The target was a DUF3822 family protein from a Bacteroidales bacterium, possibly a single domain of it. Its site was a largely hydrophobic surface with backbone groups available for strand pairing. All structures and outcomes here were computed, so they describe predicted binding rather than measurements.

Target sequence: MFTLVPEGFFDPATAREALAEVALVAESDKVFHKQIPHFGAVLIYNVSGGADTPPEIFDILQELPSCSEYNKLLCSWRDGELSMAVGQGRSLLLANSYNAPDFTTAQYFIFLALKSLQLNPEVTTIRFRHKLSAENEMALYRYFKAVECV

Starting binder, a 90-residue minibinder: RGRLIFYIAGNNLWLIPADLDTGDPPIFFSIDADDDDDDEVRRKARRALAIITANATPEQIRELIEALEAAGGSFFDVLRELLREYLENQ

Co-folded model of the target and the binder:
């Protein structure tokens, strides 16, 4: 689980309480934080294993500014989890992770997020941080202007 | 139980809807309130309105309206009025 806090509102002494306002945090979990300077944000997250293992959304937020499109959509779908962020120009519009055990479920959450942001997939390039199967890539081409995998 | 966490950080409105009863992950939304023109301001304010009204109670919306009164800028003024109109029509 994670949350984002503007840098000016972040207090490392209360990071656990800030995360607990929006997520269930077990007493045994450790709470870590990472700065995301491009968006003036601090990412706060919990780890059950004790080692600092940043969530996939951290890497997505670090990479999102490098997308050349005005409307930026960057995703990862790994181990039954969809992580995604949407940017516009220099602004971050959305960041979230979803439990998505199959790709159809991942697509549902992507379209739901775009609908909530009133963004049209037909004029949007969707980017994934990894290769997709040919079947999954083709499914996205039905709706998106372009599909880019790395 | 649903709630909406918000921050007004300079020209940015941050919205973090959360539902601790379900344990679902929070969703982060940000709206950059740097004004370009009236059409962009209205579009951004309507986006914010949709997110807020889908995720916040009337009491939380009243709290946000009060916070927006202290903020300066046409986006915050337009959003405040849209939220007031929403509450009046409930």
């Amino acid at each position: 689980m994670f949350t984002l806090v503007p840098e000016g509102f972040f207090d490392p002494a209360t990071a656990r309480e800030a995360l607990a306002e929006v997520a269930l945090v077990a007493e045994s979990d450790k709470v870590f934080h990472k700065q995301i300077p491009h968006f003036g944000a601090v990412l706060i997250y919990n780890v059950s294993g004790g080692a600092d293992t940043p969530p996939e959304i951290f890497d997505i937020l670090q990479e999102l500014p490098s997308c050349s499109e005005y409307n930026k959509l960057l995703c990862s779908w790994r181990d039954g989890e969809l992580s995604m962020a949407v940017g516009q120009g220099r602004s971050l519009l959305l960041a979230n992770s979803y439990n998505a055990p199959d790709f159809t479920t991942a697509q549902y959450f992507i379209f739901l997020a775009l609908k909530s942001l009133q963004l049209n997939p037909e004029v949007t390039t969707i980017r994934f941080r990894h290769k997709l199967s040919a079947e999954n890539e083709m499914a996205l081409y039905r709706y998106f202007k372009a599909v880019e995998c790395v | 139980r649903g709630r909406l966490i918000f921050y007004i950080a300079g020209n940015n409105l941050w919205l973090i809807p959360a539902d601790l009863d379900t344990g679902d992950p929070p969703i982060f939304f940000s709206i950059d309130a740097d004004d370009d023109d009236d059409d962009e301001v209205r579009r951004k304010a309507r986006r914010a309105l949709a997110i807020i009204t889908a995720n916040a109670t009337p009491e939380q919306i009243r709290e946000l309206i009060e916070a927006l009164e202290a903020a300066g800028g046409s986006f915050f003024d337009v959003l405040r009025e849209l939220l007031r109109e929403y509450l009046e029509n409930q």

The binder's third strand paired with the target strand running from Ser91 to Ser97. Its first two strands and the following loop covered target Leu4, Val5, Pro6, Phe9 and Val22, and its first helix reached target Leu117. Each step mutated the reference, the best design so far, which was initially the starting binder. Mutations always refer to the binder.

## Step 1: F29L+E40K

F29L+E40K ranked level with the reference and was not kept. On the third strand, Phe29 had spanned target Leu94 and Leu117, while the smaller leucine reached only Leu94, at no evident cost. Helix position 40 made no lasting target contact with either charge.

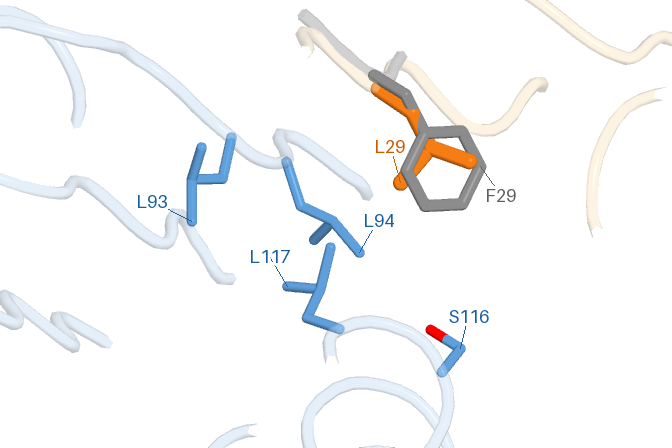
F29L beside target Leu94 and Leu117, with the old side chain gray, the new one orange and target residues blue. Each close-up shows one of several predicted models, with close polar atoms joined by dashes; the text counts only contacts that most of the models share.

## Step 2: I16W+P25E

I16W+P25E brought a large predicted loss. Ile16, on the second strand, had grazed target Thr3, Leu4 and Val22, and loop residue Pro25 had rested against target Met1. The variant could not be placed reliably, so its contacts are unknown. Tryptophan may have been too bulky, but the glutamate could also have been responsible.

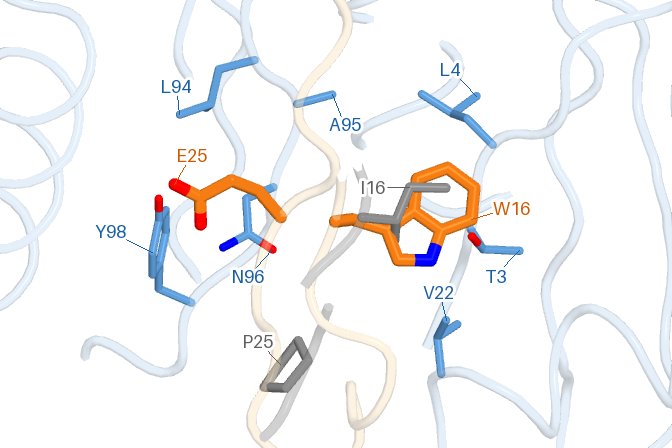
I16W+P25E laid onto the earlier pose, near target Thr3, Leu4, Val22 and Asn96.

## Step 3: R3K+I27V

With R3K+I27V, predicted binding was essentially unchanged, and the reference stayed. Lys3, on the first strand, lay closer against target Glu21 than arginine had. Val27, on the third, retained isoleucine's contacts with target Leu94 and Asn96, suggesting that the extra carbon was dispensable.

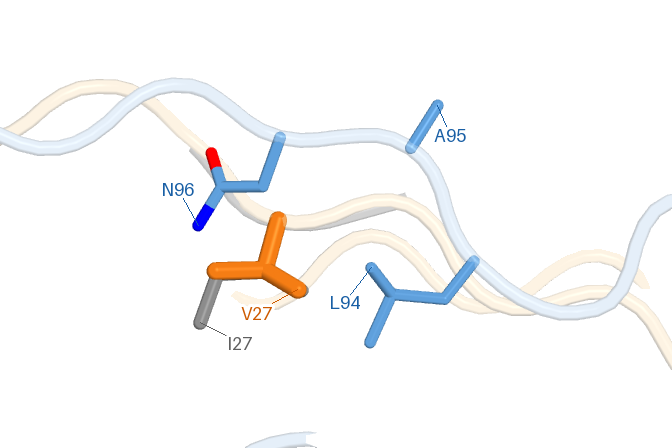
I27V beside target Leu94, Ala95 and Asn96.

## Step 4: I16M+L20I+F28Q

The I16M+L20I+F28Q variant was predicted to bind more weakly. Phe28, on the pairing strand, had nestled against target Leu4, Leu92 and Ala95. Glutamine preserved the backbone hydrogen bond to Ala95 but lay against only Leu4. Ile20 gave up leucine's contacts with target Glu21, Val22 and Ala23, and Met16 no longer brushed Val22. Thinner hydrophobic coverage probably outweighed a new hydrogen bond from binder Arg47 to target Gln88.

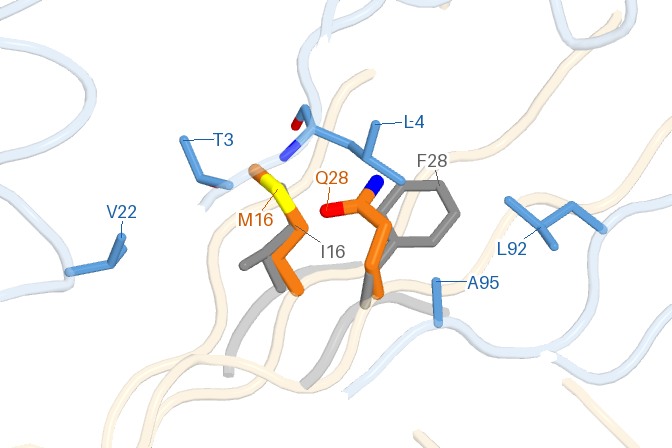
F28Q and I16M among target Thr3, Leu4, Val22, Leu92 and Ala95.

## Step 5: D24Q+P25N+I27T

D24Q+P25N+I27T gave a predicted gain and became the reference. Asn25 kept proline's contact with target Met1, added Phe2, and hydrogen-bonded to the Phe2 backbone and to target Asn96. Thr27 still touched Leu94 and Asn96, but now also hydrogen-bonded to the latter. Gln24, like aspartate, only skimmed Met1. Small polar side chains appeared to suit this polar margin, although no mutation was tested alone.

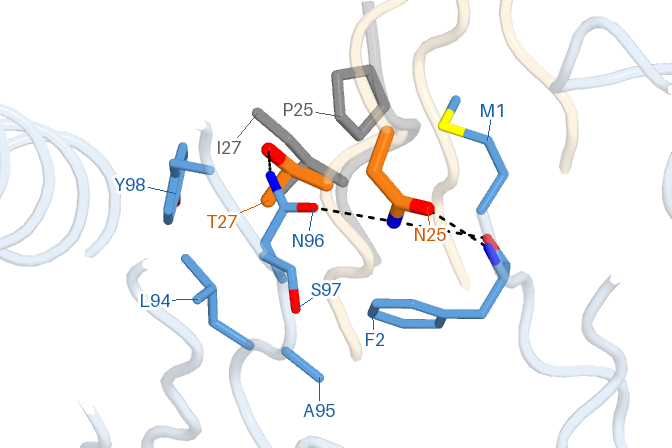
P25N and I27T with target Met1, Phe2, Leu94 and Asn96.

## Step 6: L20V+Q24I

L20V+Q24I produced neither a predicted gain nor a loss and was set aside. The shorter Val20 held target Val22 and Ala23 but released Leu24, while Ile24 lightly touched Val22 as well as Met1. The binder loop seemed to tolerate this modest reshaping.

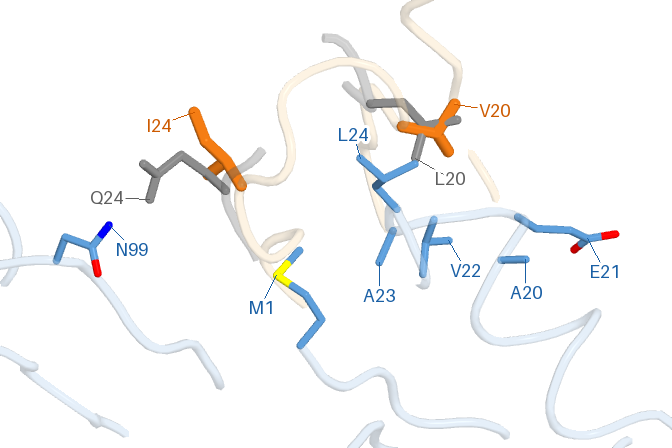
L20V and Q24I near target Met1, Val22, Ala23 and Leu24.

## Step 7: N25L+F28L+F29Y

N25L+F28L+F29Y ranked lower than the reference. Leu25 touched target Met1 and Ser97, but its nonpolar side chain could not replace asparagine's hydrogen bonds. Leu28 kept target Leu4 and the backbone bond to Ala95, yet lost its packing with Leu92 and Ala95. Tyr29 retained target Leu94 and Leu117 but not Ser116. The changes at 25 and 28 were the likelier causes.

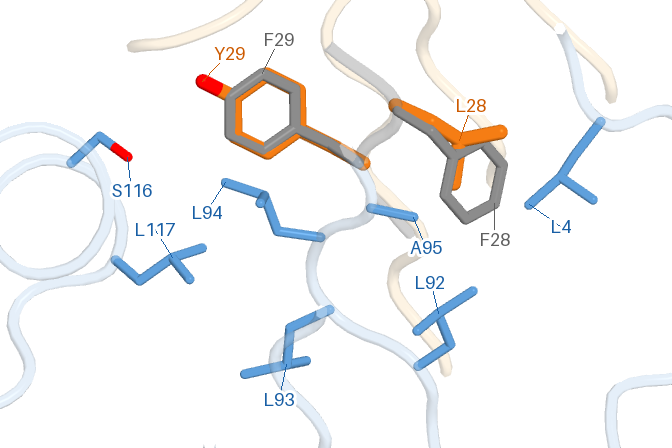
F28L and F29Y among target Leu4, Leu92, Leu94, Ala95 and Leu117.

## Step 8: Y7A+A18P

A large predicted loss followed Y7A+A18P. On the first strand, Tyr7 had covered target Val5, Pro6 and Phe9, whereas alanine reached only Phe9. Pro18 lost alanine's contact with target Val22 and, lacking a backbone NH, may have disturbed the second strand. The binder shifted, its Leu20 leaving target Val22 and Ala23. New hydrogen bonds from binder Asp21 to target Asn96 and Tyr98 did not compensate.

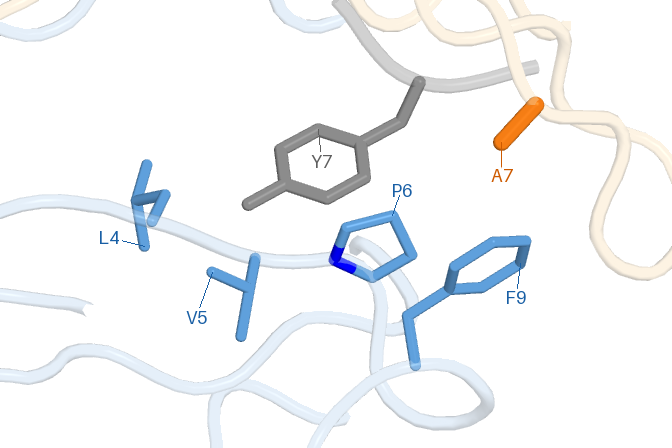
Y7A opposite target Val5, Pro6 and Phe9.

## Step 9: Y7H+P26L

Y7H+P26L was predicted to bind more weakly than the reference. The smaller, more polar His7 kept target Pro6 and Phe9 but lost Val5. Leu26 retained proline's contact with target Val22 and added a backbone hydrogen bond to Asn96. However, binder Asn25 no longer lay against Met1 and Phe2, and binder Leu20 left target Leu24, suggesting that proline had helped shape the loop.

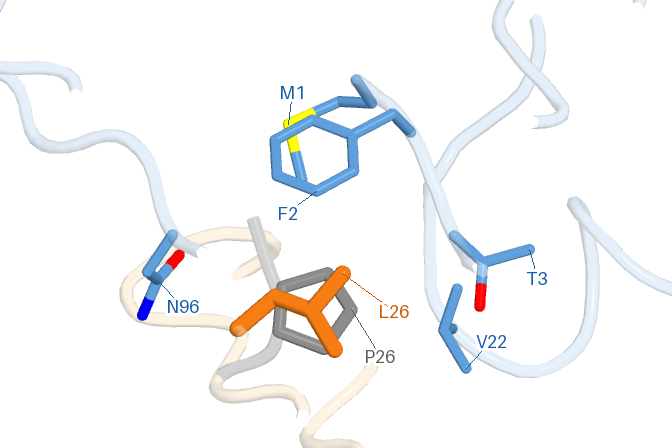
P26L near target Met1, Phe2, Val22 and Asn96.

## Step 10: I5V+P17A

I5V+P17A ranked higher and was carried forward. Ile5, on the first strand, had only grazed target Glu21 and Val22, but valine settled against both. Position 17 made no lasting target contact either way, yet neighbouring Ile16 now pressed against Val22. The shorter side chain, the removal of proline from the second strand, or both may have let the sheet sit closer.

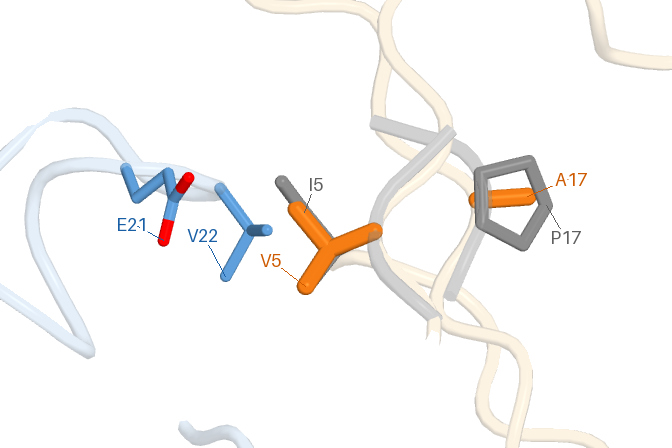
I5V and P17A with target Glu21 and Val22.

## Step 11: T27H+D32Y

The outcome of T27H+D32Y was a predicted loss. His27 touched target Asn96 and Tyr98 but gave up threonine's Leu94 contact and its hydrogen bond to Asn96. Binder Asn25 also lost its bond to Asn96, although the Phe28 backbone gained one. Further along the third strand, Tyr32 only brushed target Ser91, where aspartate had made a hydrogen bond. Both rings seemed poorly matched to these short-range polar interactions.

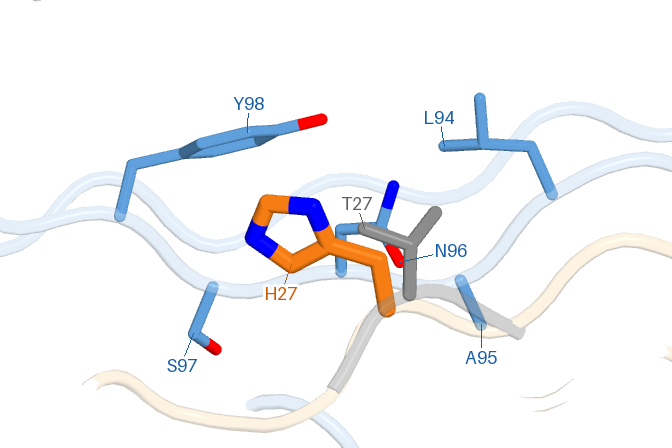
T27H beside target Leu94, Asn96 and Tyr98.

## Step 12: S30I+R43T

S30I+R43T ranked far lower. Ile30 preserved serine's backbone hydrogen bond to target Leu93 and added contact with Leu92, while binder Phe28 lost Leu92 and gained target Phe2 and Thr3. In the first helix, Thr43 lacked arginine's faint contact with target Gln88. The branched isoleucine may have displaced Phe28, but the contacts hardly explained so large a drop.

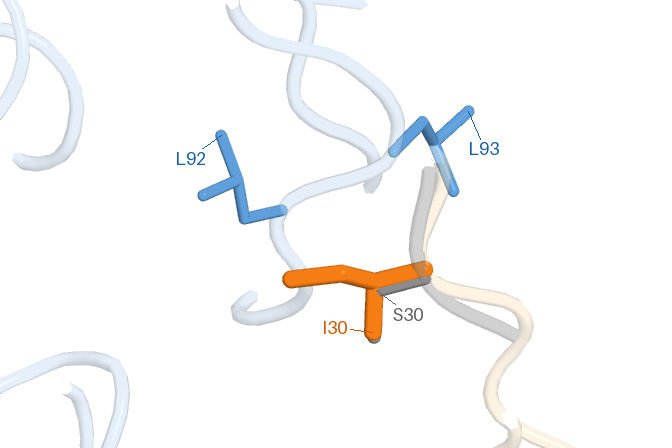
S30I beside target Leu92 and Leu93.

## Step 13: N25L+F28L+F29M

The N25L+F28L+F29M variant was predicted to bind much more weakly. Leu25 kept only target Met1, and Leu28 again lost its packing with Leu92 and Ala95. Met29 reached target Leu117 but not Leu94, and binder Asp32 lost its bond to Ser91. The drop exceeded that of step 7, perhaps because methionine left Leu94 less covered, though the reference also differed.

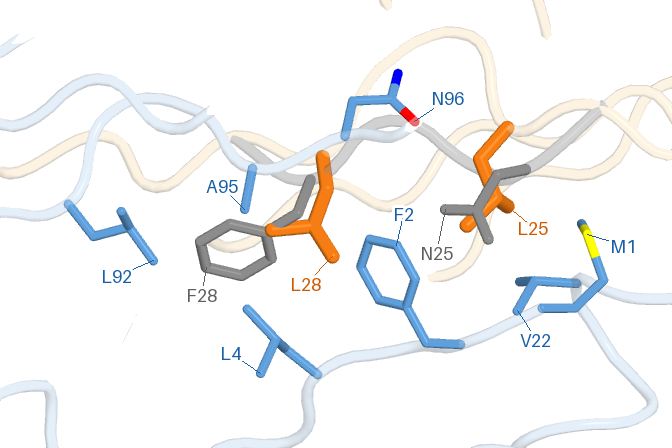
F28L and N25L among target Met1, Phe2, Leu4, Leu92 and Asn96.

## Step 14: D19N+R84E

D19N+R84E was predicted to bind more tightly and replaced the reference. Loop residue Asn19 just reached target Val22, where aspartate had made no lasting contact. Position 84, in the third helix, stayed off the interface. Both mutations altered charge, but the contacts offered little explanation for the gain.

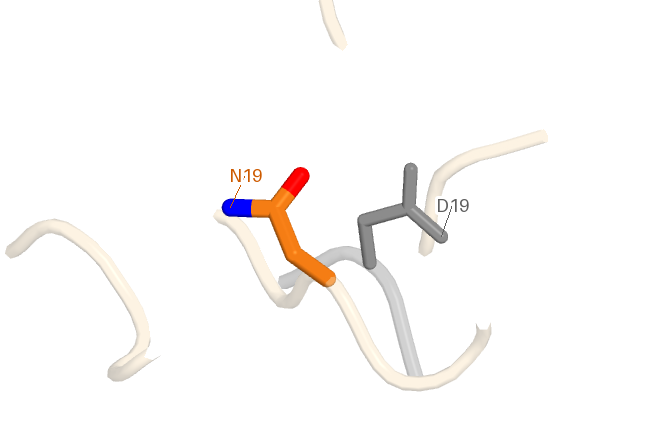
D19N, with no target residue close enough to be drawn.

## Step 15: D36G+A50R

D36G+A50R left the ranking about the same and was not adopted. Unlike alanine, Arg50 extended from the first helix to touch and hydrogen-bond with target Gln118. Loop position 36 remained out of contact. A flexible side chain bonding at the rim may gain little over bonding to water.

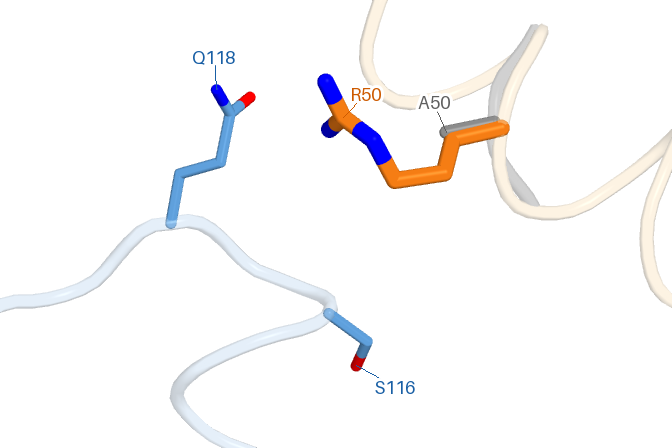
A50R near target Ser116 and Gln118.

## Step 16: F29L+D36G+V41I

F29L+D36G+V41I resulted in a predicted loss. Leu29 again kept target Leu94 and released Leu117, and binder Asp32 lost its bond to Ser91. Neither position 36 nor helix position 41 steadily touched the target, before or after. F29L and D36G had each appeared in a neutral step, so the cause may have been V41I, the combination or the changed reference.

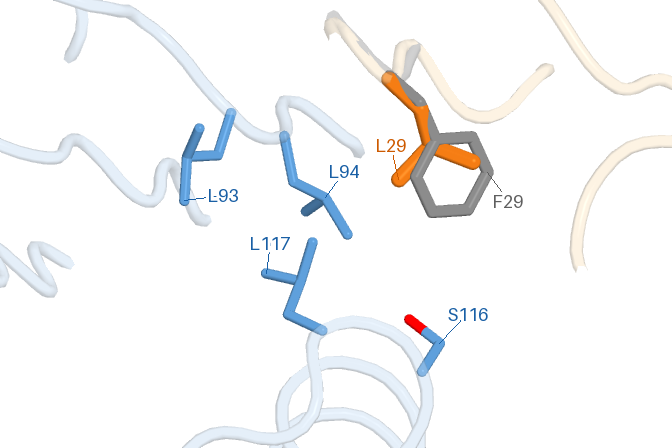
F29L beside target Leu94, Ser116 and Leu117.

## The final design

The best design came from step 14 and carried I5V+P17A+D19N+D24Q+P25N+I27T+R84E. It ranked far higher than the starting binder, and its interface was predicted with confidence.

Final sequence: RGRLVFYIAGNNLWLIAANLDTGQNPTFFSIDADDDDDDEVRRKARRALAIITANATPEQIRELIEALEAAGGSFFDVLRELLEEYLENQ

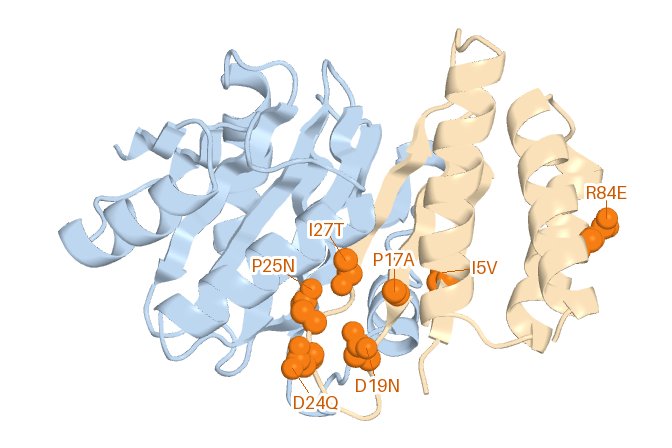
The final complex, with the target pale blue, the binder pale orange and side chains that differ from the start as orange spheres.

## What the target wants from a binder

The predictions favored a binder strand paired through the backbones of positions 28 and 30 with target Ala95 and Leu93, flanked by aromatic side chains. Binder Phe28 covered target Leu4, Leu92 and Leu94, Phe29 bridged Leu94 and Leu117, and Tyr7 covered Val5, Pro6 and Phe9. Trp14 and Arg47, never varied, met the target around Leu4 and Leu117, respectively.

Around target Val22, the preferred binder residues were compact and nonpolar: Val5, Ile16, Ala18, Pro26 and leucine or valine at 20. At the polar margins, the predictions favored short hydrogen-bonding side chains, with binder Asn25 and Thr27 engaging target Asn96, and Asp32 engaging Ser91.

Changes to avoid, judging from combined mutations, were replacing the ring at 7 or 28 with something smaller, adding bulk at 16, 27, 30 or 32, putting proline at 18, and losing the hydrogen bonds of Asn25. Extra contacts at the rim did not by themselves ensure a predicted gain.